A nanobody against a DUF35 domain-containing protein

The starting design is a 118-residue nanobody, modelled with its three CDR loops and part of its framework against the strands and loops of a DUF35 domain-containing protein from Leptolyngbya sp. FACHB-36. Every structure and binding outcome here is computed, not measured.

Target sequence: MTEICPPSSFPNHRYDFGDSVVAVPISEGGTVEAIWHHDDHWRYHLRGLKQCSACWWCEDQLKPACPRCFAPWNSIAPCGSCGLSPDDLP

Starting nanobody: QVQLQESGGGLVQAGGSLRLSCAASGTTSDIEYEGWYRQAPGKERELVAGIFSDGGTIYADSVKSRFTISRDNAKNTVYLQMNSLKPEDTAVYYCAAHYKDKFLTEYWGQGTQVTVSS

Backbone model:
């Protein structure tokens, strides 16, 4: 999988520092620890990955994740994997 | 392919300074990012500082204002200037590189030991 990140259509980055995300291509969750803008796209560095820990990710390679279990999660309903409720977030 | 070789580690007293070097060889024109990472015994490897092909830099909060990352493009070498060193900076320091157009492609040096005595 050797793809160039597509240009972002957003004026601002989609994910912020501290967000929990899944790096979809490797099916691993991590926490956003650095954000970089280059060539009209946003890239993200994640803490907690086992694979590719020095890699930078495009926005389209990431999905929101549960901060407790890193399953895909949009924070609207309780997490389908671990049951974390949005009402229990700090 | 890229090979990375760290140097400049050693033993230093608290408050002292060291400069680490990461010399890159091979197909270095494809490097988009180079970073310094460190790992103390029993701890996870953590990002210390990074530098991008466009000159942008990032730093971990624990080293901001004390450490400076820089690049000499003529020598294909990235430096980490470490000032005001503390015993908690003791770790093996690793250089890593990530290619612009290659997903999952990263290269690592073999590491250099930094020991800060109190």

Numbering runs sequentially along each chain rather than by an antibody scheme. The nanobody's Tyr33, Phe52, Ile58 and His98 gather around the target's Trp56, while its Glu32, Phe52 and Asp54 meet the target's Trp36. Framework Tyr37 hydrogen-bonds to target His45, and CDR3 runs along the target loop from Cys52 to Trp56. Each round mutates the current lead, the best design so far.

1. What does Y33R + F52L do, given that the nanobody's Tyr33 in CDR1 rests on target Trp56 and its Phe52 in CDR2 touches both Trp36 and Trp56? The variant is a far poorer predicted binder, with no reliable placement on the target. Removing both rings beside Trp56 may cost too much, though neither mutation can be blamed alone.

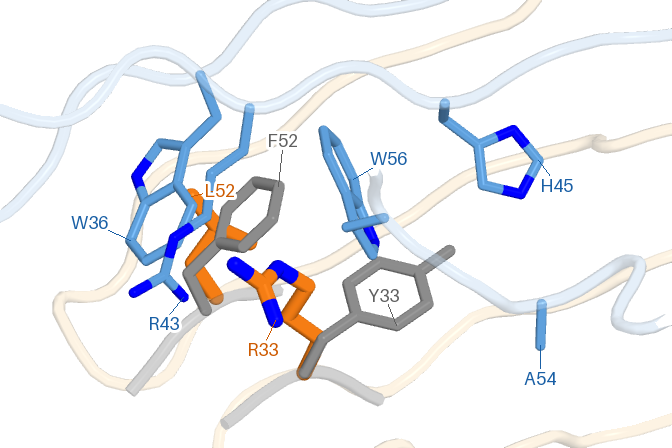
Y33R + F52L near Trp36 and Trp56, with old side chains gray, new ones orange and target residues blue. In every panel, a dashed line is a polar contact in that particular model; a bond that most other predictions lack is treated as absent in the text.

2. How does F52Y + S53G fare, adding a hydroxyl to the ring that meets both target tryptophans and trimming a CDR2 serine that grazes target His38? It ranks far worse, and the complex becomes uncertain. The hydroxyl may fit badly among nonpolar groups, or glycine may loosen the loop.

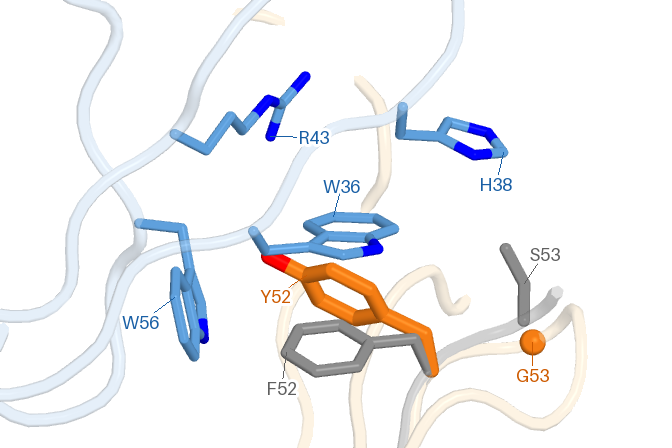
F52Y + S53G, laid onto the earlier pose, near target Trp36, His38 and Trp56.

3. What about Y33I + E106S, which replaces the ring on target Trp56 and a CDR3 glutamate that hydrogen-bonds to the backbone of target Ser53 and Ala54? A far weaker binder is expected, and no dependable pose emerges. Serine is probably too short for those bonds, and isoleucine lacks tyrosine's flat face.

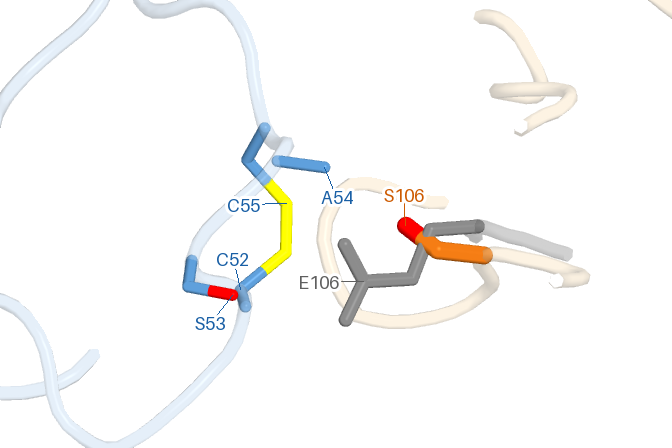
E106S beside target Cys52, Ser53, Ala54 and Cys55.

4. What follows from E32D + D101S, where Glu32 in CDR1 touches target Trp36 and forms a salt bridge with Arg43, and Asp101 in CDR3 touches target Ile4? The predicted ranking hardly moves, so the starting design stays. Asp32 keeps the salt bridge without reaching Trp36, and Ser101 makes no lasting contact. The lost contacts appear to matter little.

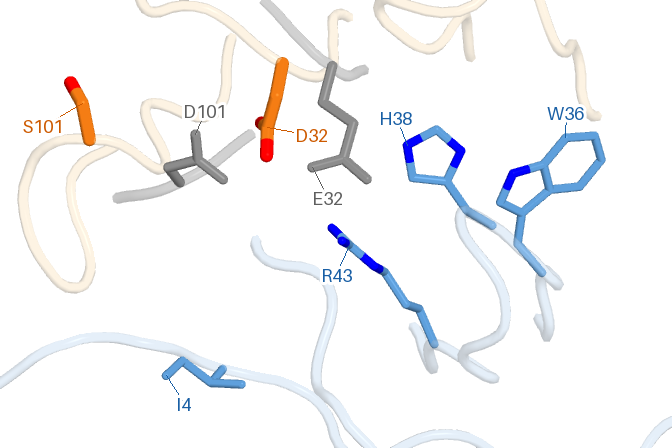
E32D + D101S with target Ile4, Trp36 and Arg43.

5. How does Y33W alone change things, putting a larger ring in place of the tyrosine against target Trp56? It is computed to be favorable and becomes the current lead. Trp33 meets the same partner, so the gain may come from the broader surface of its indole.

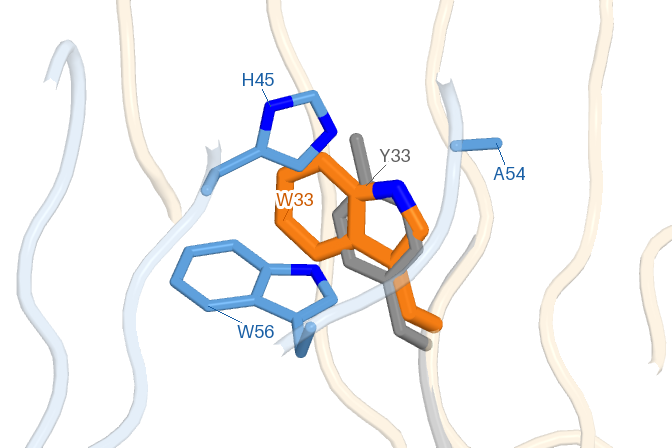
Y33W with target His45, Ala54 and Trp56.

6. Next comes F52E + D101G: what happens when the ring touching both target tryptophans becomes an acid, and Asp101, now without a steady partner, becomes glycine? The pair is predicted to be very harmful, leaving no trustworthy pose. Burying a charge against tryptophans is a plausible cause, although glycine could also unsettle CDR3.

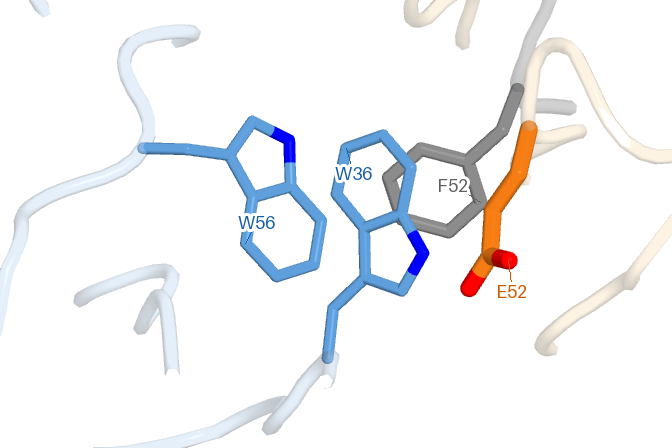
F52E beside target Trp36 and Trp56.

7. And E32V + F52W, which removes the salt bridge to target Arg43 and enlarges the ring against Trp36 and Trp56? This ranks far worse, and the model cannot settle on a complex. Crowding at position 52, the lost charge pairing, or both could be responsible.

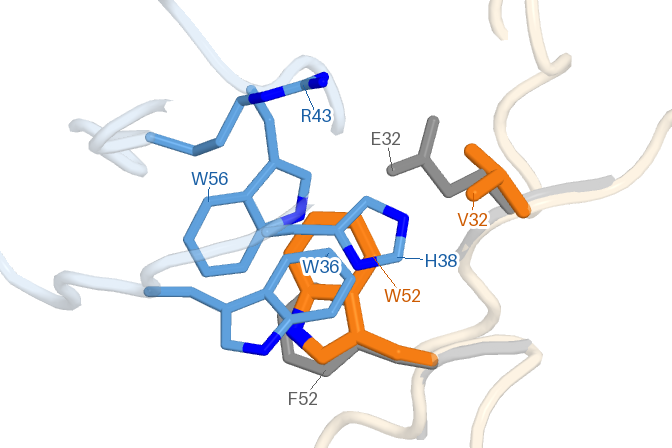
E32V + F52W, laid onto the earlier pose, near target Trp36, Arg43 and Trp56.

8. Where does F52M + K100F lead, changing that same phenylalanine along with a CDR3 lysine that has no consistent target contact? The result is a better predicted binder and takes over as the current lead. Met52 keeps both tryptophan contacts, while Phe100 reaches target Trp36, His38, Arg43 and Trp56. Flexible methionine may adapt to the space as the new ring covers more surface and removes a positive charge near Arg43, but their contributions cannot be separated.

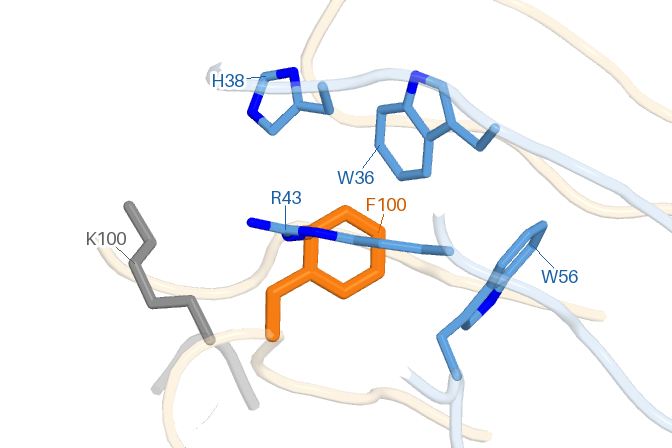
K100F among target Trp36, His38, Arg43 and Trp56.

9. What is the effect of F103L, at a CDR3 position whose ring lies against target Pro25? It is predicted to be harmless but no improvement, and is not kept. Leu103 has no steady partner, which suggests the Pro25 contact contributes little.

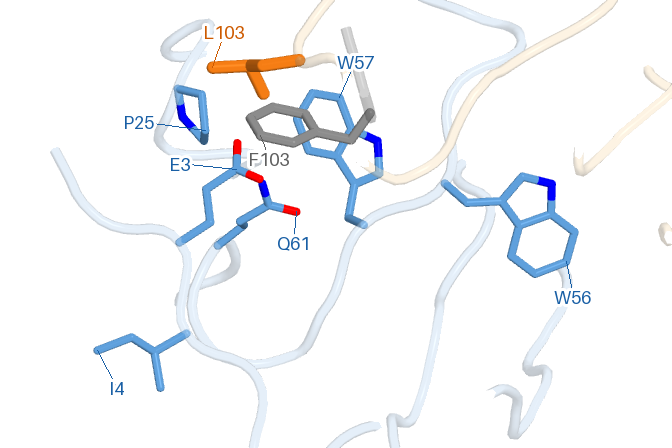
F103L near target Ile4, Pro25 and Trp57.

10. What if the mutations are F103P + T105S, replacing that ring on Pro25 and a CDR3 threonine with no regular target contact? The design ranks better, and both are carried forward. Pro103 touches target Thr2, and Ser105 brushes Cys52 and Cys55. Elsewhere, the nanobody's Ile58 gains target Trp36, while its Glu106 stops leaning on Ala54 and Cys55. Proline may stiffen CDR3 in a useful shape, though the contacts offer no clear explanation.

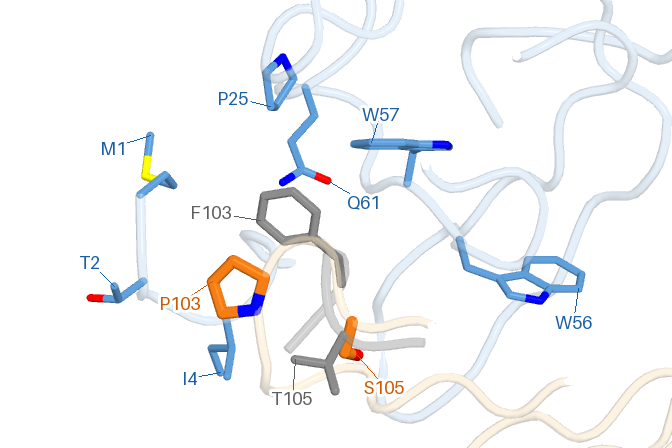
F103P + T105S near target Thr2, Pro25 and Trp56.

11. How does D54Y + S105Y compare, with tyrosines replacing the CDR2 aspartate against target His38 and the serine skimming Cys52 and Cys55? It is computed to be unfavorable. Tyr54 touches His38 and hydrogen-bonds to Trp36, but Tyr105 only grazes Cys52, and the nanobody's Leu104 loses target Ile26 and Cys52. The added bulk may displace CDR3, outweighing the new bond.

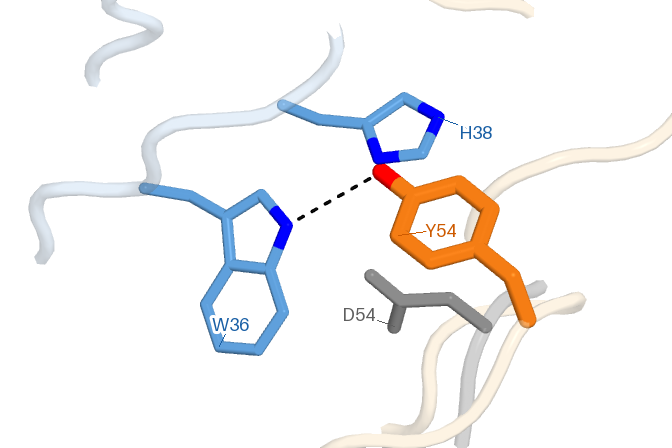
D54Y beside target Trp36 and His38.

12. What comes of D54V + G56E in CDR2, where the aspartate meets target His38 and the glycine lies just within reach of Trp36? Predicted binding is about the same, and the current lead stands. Both new side chains touch Trp36, as does the nanobody's Phe100, while its Ile58 loses that contact. This looks like an even trade.

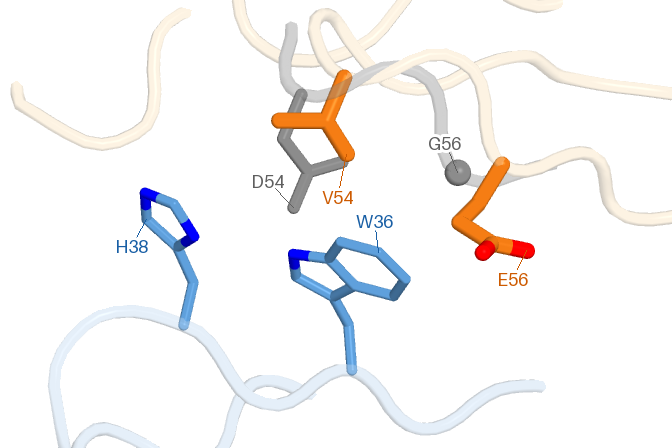
D54V + G56E beside target Trp36 and His38.

13. Consider H98E + P103A: how does CDR3 respond when Pro103 touches target Thr2, and His98 contacts target Ala54, Cys55 and Trp56 and hydrogen-bonds to the Trp56 backbone? The variant is expected to be a weaker binder. Glu98 retains the hydrogen bond and Cys55 but no longer lies against Ala54 or Trp56, and Ala103 has no stable contact. Histidine's snug fit or proline's rigidity may be what is missing.

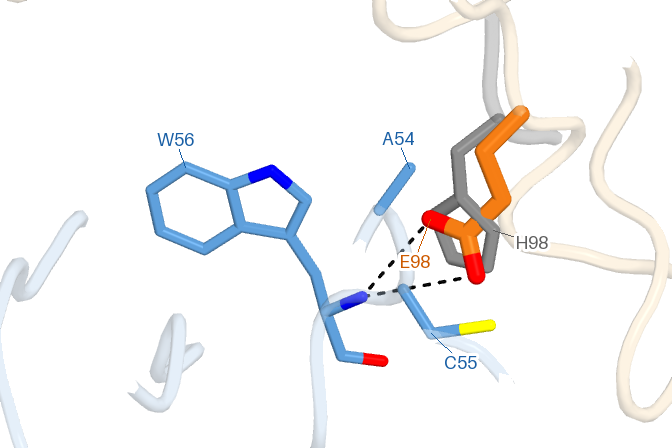
H98E with target Ala54, Cys55 and Trp56.

14. What does G56L + E106V bring, replacing the glycine near target Trp36 and the glutamate bonded to the backbone of target Cys52, Ser53 and Ala54? It makes a much poorer predicted binder. Leu56 only skims Trp36, and Val106 touches Cys52, Ala54 and Cys55 without those hydrogen bonds. Nonpolar contact probably cannot replace them, and the nanobody's Glu32 also ends up near the like-charged target Asp39.

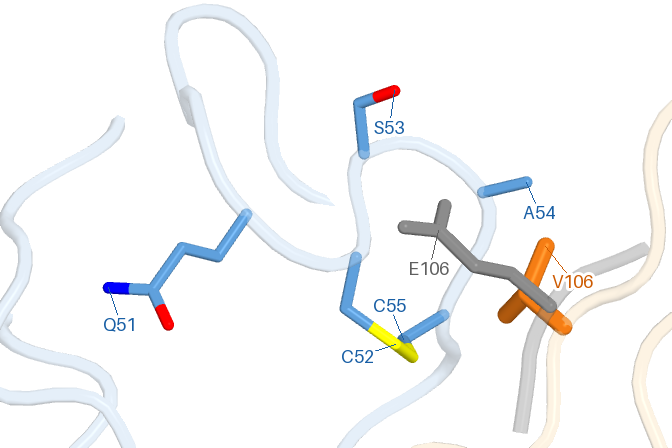
E106V along the target loop from Gln51 to Cys55.

15. How much does I58V matter, shortening a CDR2 side chain that touches target Ala34, Trp36 and Trp56? The computed effect is negligible, and isoleucine stays. Val58 keeps Ala34 and Trp56, so its reach to Trp36 seems dispensable.

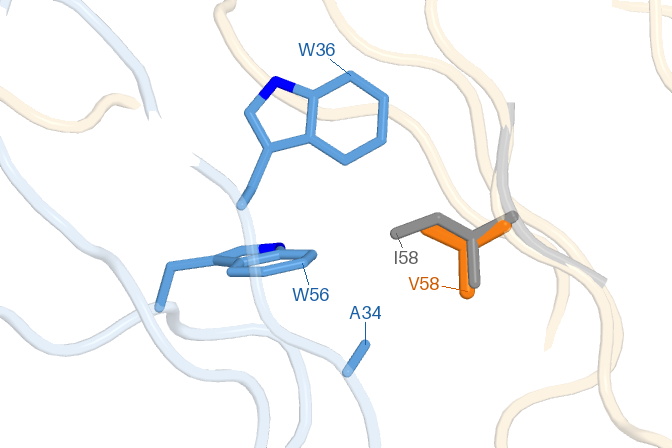
I58V with target Ala34, Trp36 and Trp56.

16. What about H98K + L104S, changing the histidine bonded to target Trp56 and the CDR3 leucine nestled against target Ile26, Cys52 and Trp57? The pair is predicted to be strongly harmful. Lys98 keeps Ala54 and Cys55 but loses Trp56, Ser104 has no steady partner, and the nanobody's Phe100 leaves Arg43 and Trp56. CDR3 seems to lose both a polar and a hydrophobic anchor.

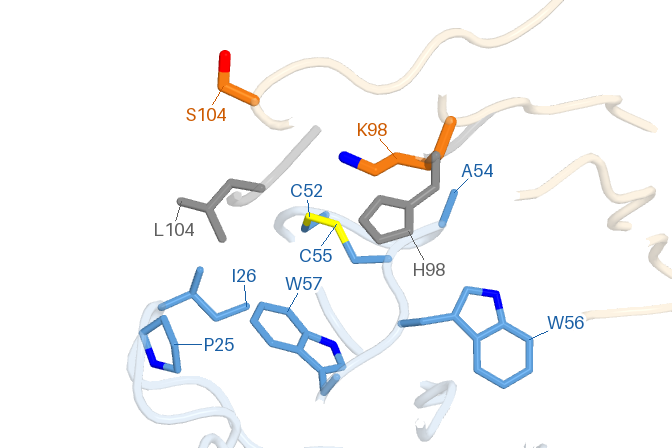
H98K + L104S near target Ile26, Cys52, Trp56 and Trp57.

17. How do the larger side chains of G56W + E106I fare, in place of the glycine by target Trp36 and the backbone-binding glutamate? The design ranks far worse. The new tryptophan reaches target Cys5, Pro6 and Trp36, and Ile106 touches Cys52, Ala54 and Cys55, but the backbone bonds are gone. Their loss is the likely common thread with rounds 3 and 14, although Glu106 never changes alone.

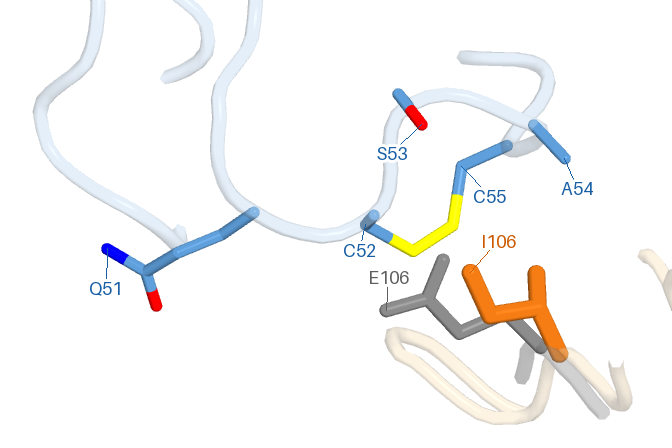
E106I along the target loop from Gln51 to Cys55.

18. What happens with W33Y + F100L, when Trp33 now rests on target His45 and Trp56, and Phe100 on target Arg43 and Trp56? The prediction is essentially unchanged, so neither is adopted. Tyr33 keeps both partners, and Leu100 touches Trp36, His38, Arg43 and Trp56. Position 100 apparently works with a nonpolar side chain that is not aromatic.

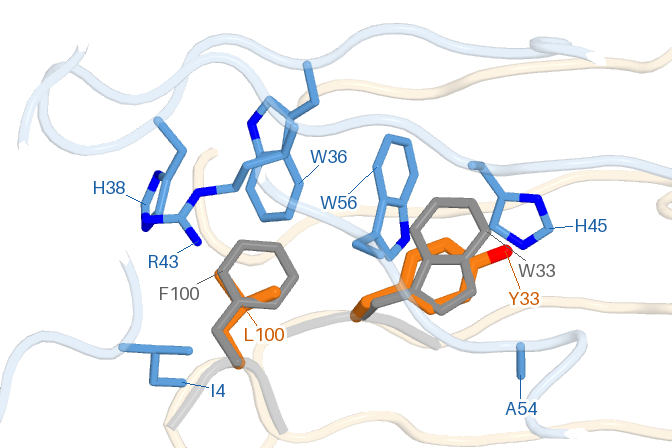
W33Y + F100L with target Trp36, Arg43, His45 and Trp56.

19. And W33Y by itself, shrinking the ring against target His45 and Trp56? It ranks about level with the current lead, which stays. Tyr33 holds Trp56, though not His45. The advantage of tryptophan in round 5 therefore seems to depend on the surrounding residues, which have since changed.

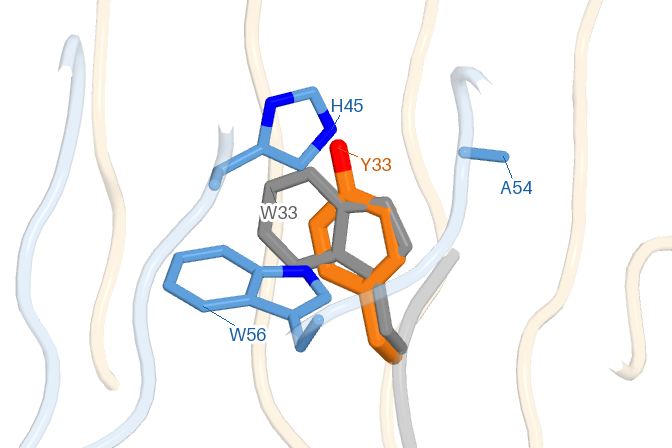
W33Y with target His45, Ala54 and Trp56.

The best design overall comes from round 10 and carries Y33W + F52M + K100F + F103P + T105S. It is a far better predicted binder than the start, with an interface modelled at moderate confidence.

Final nanobody: QVQLQESGGGLVQAGGSLRLSCAASGTTSDIEWEGWYRQAPGKERELVAGIMSDGGTIYADSVKSRFTISRDNAKNTVYLQMNSLKPEDTAVYYCAAHYFDKPLSEYWGQGTQVTVSS

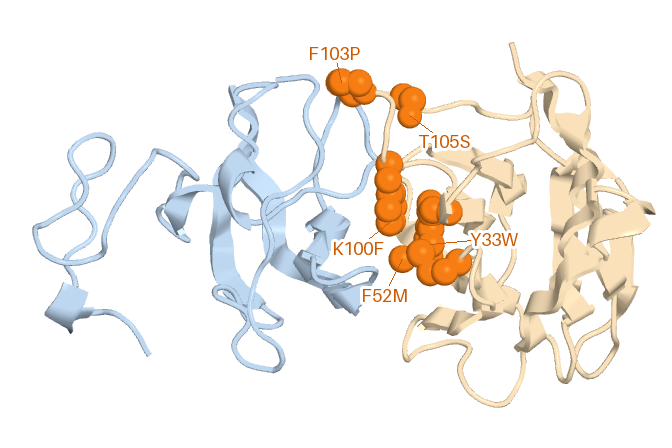
The final complex, with the target pale blue, the nanobody pale orange and side chains that differ from the start as orange spheres.

What does this target want? The predictions favor a largely nonpolar cover for its Trp56 and neighboring Trp36: tryptophan or tyrosine at nanobody position 33, methionine or phenylalanine at 52, isoleucine or valine at 58, and phenylalanine or leucine at 100. Along the target's Cys52 to Trp56 loop, they favor backbone hydrogen bonds from the nanobody's Glu106 and His98, with Leu104 against target Ile26, Cys52 and Trp57. The best design also pairs Pro103 with Ser105, and its framework Tyr37 and Trp108, never varied, touch target Ala54.

The predictions disfavor losing the ring at nanobody position 33, placing leucine, tyrosine, tryptophan or glutamate at 52, swapping His98 for a charged residue, shrinking Leu104 to serine, adding tyrosines at 54 and 105, and giving up the glutamate at 106. All of these warnings come from paired mutations, so the share of each remains an inference.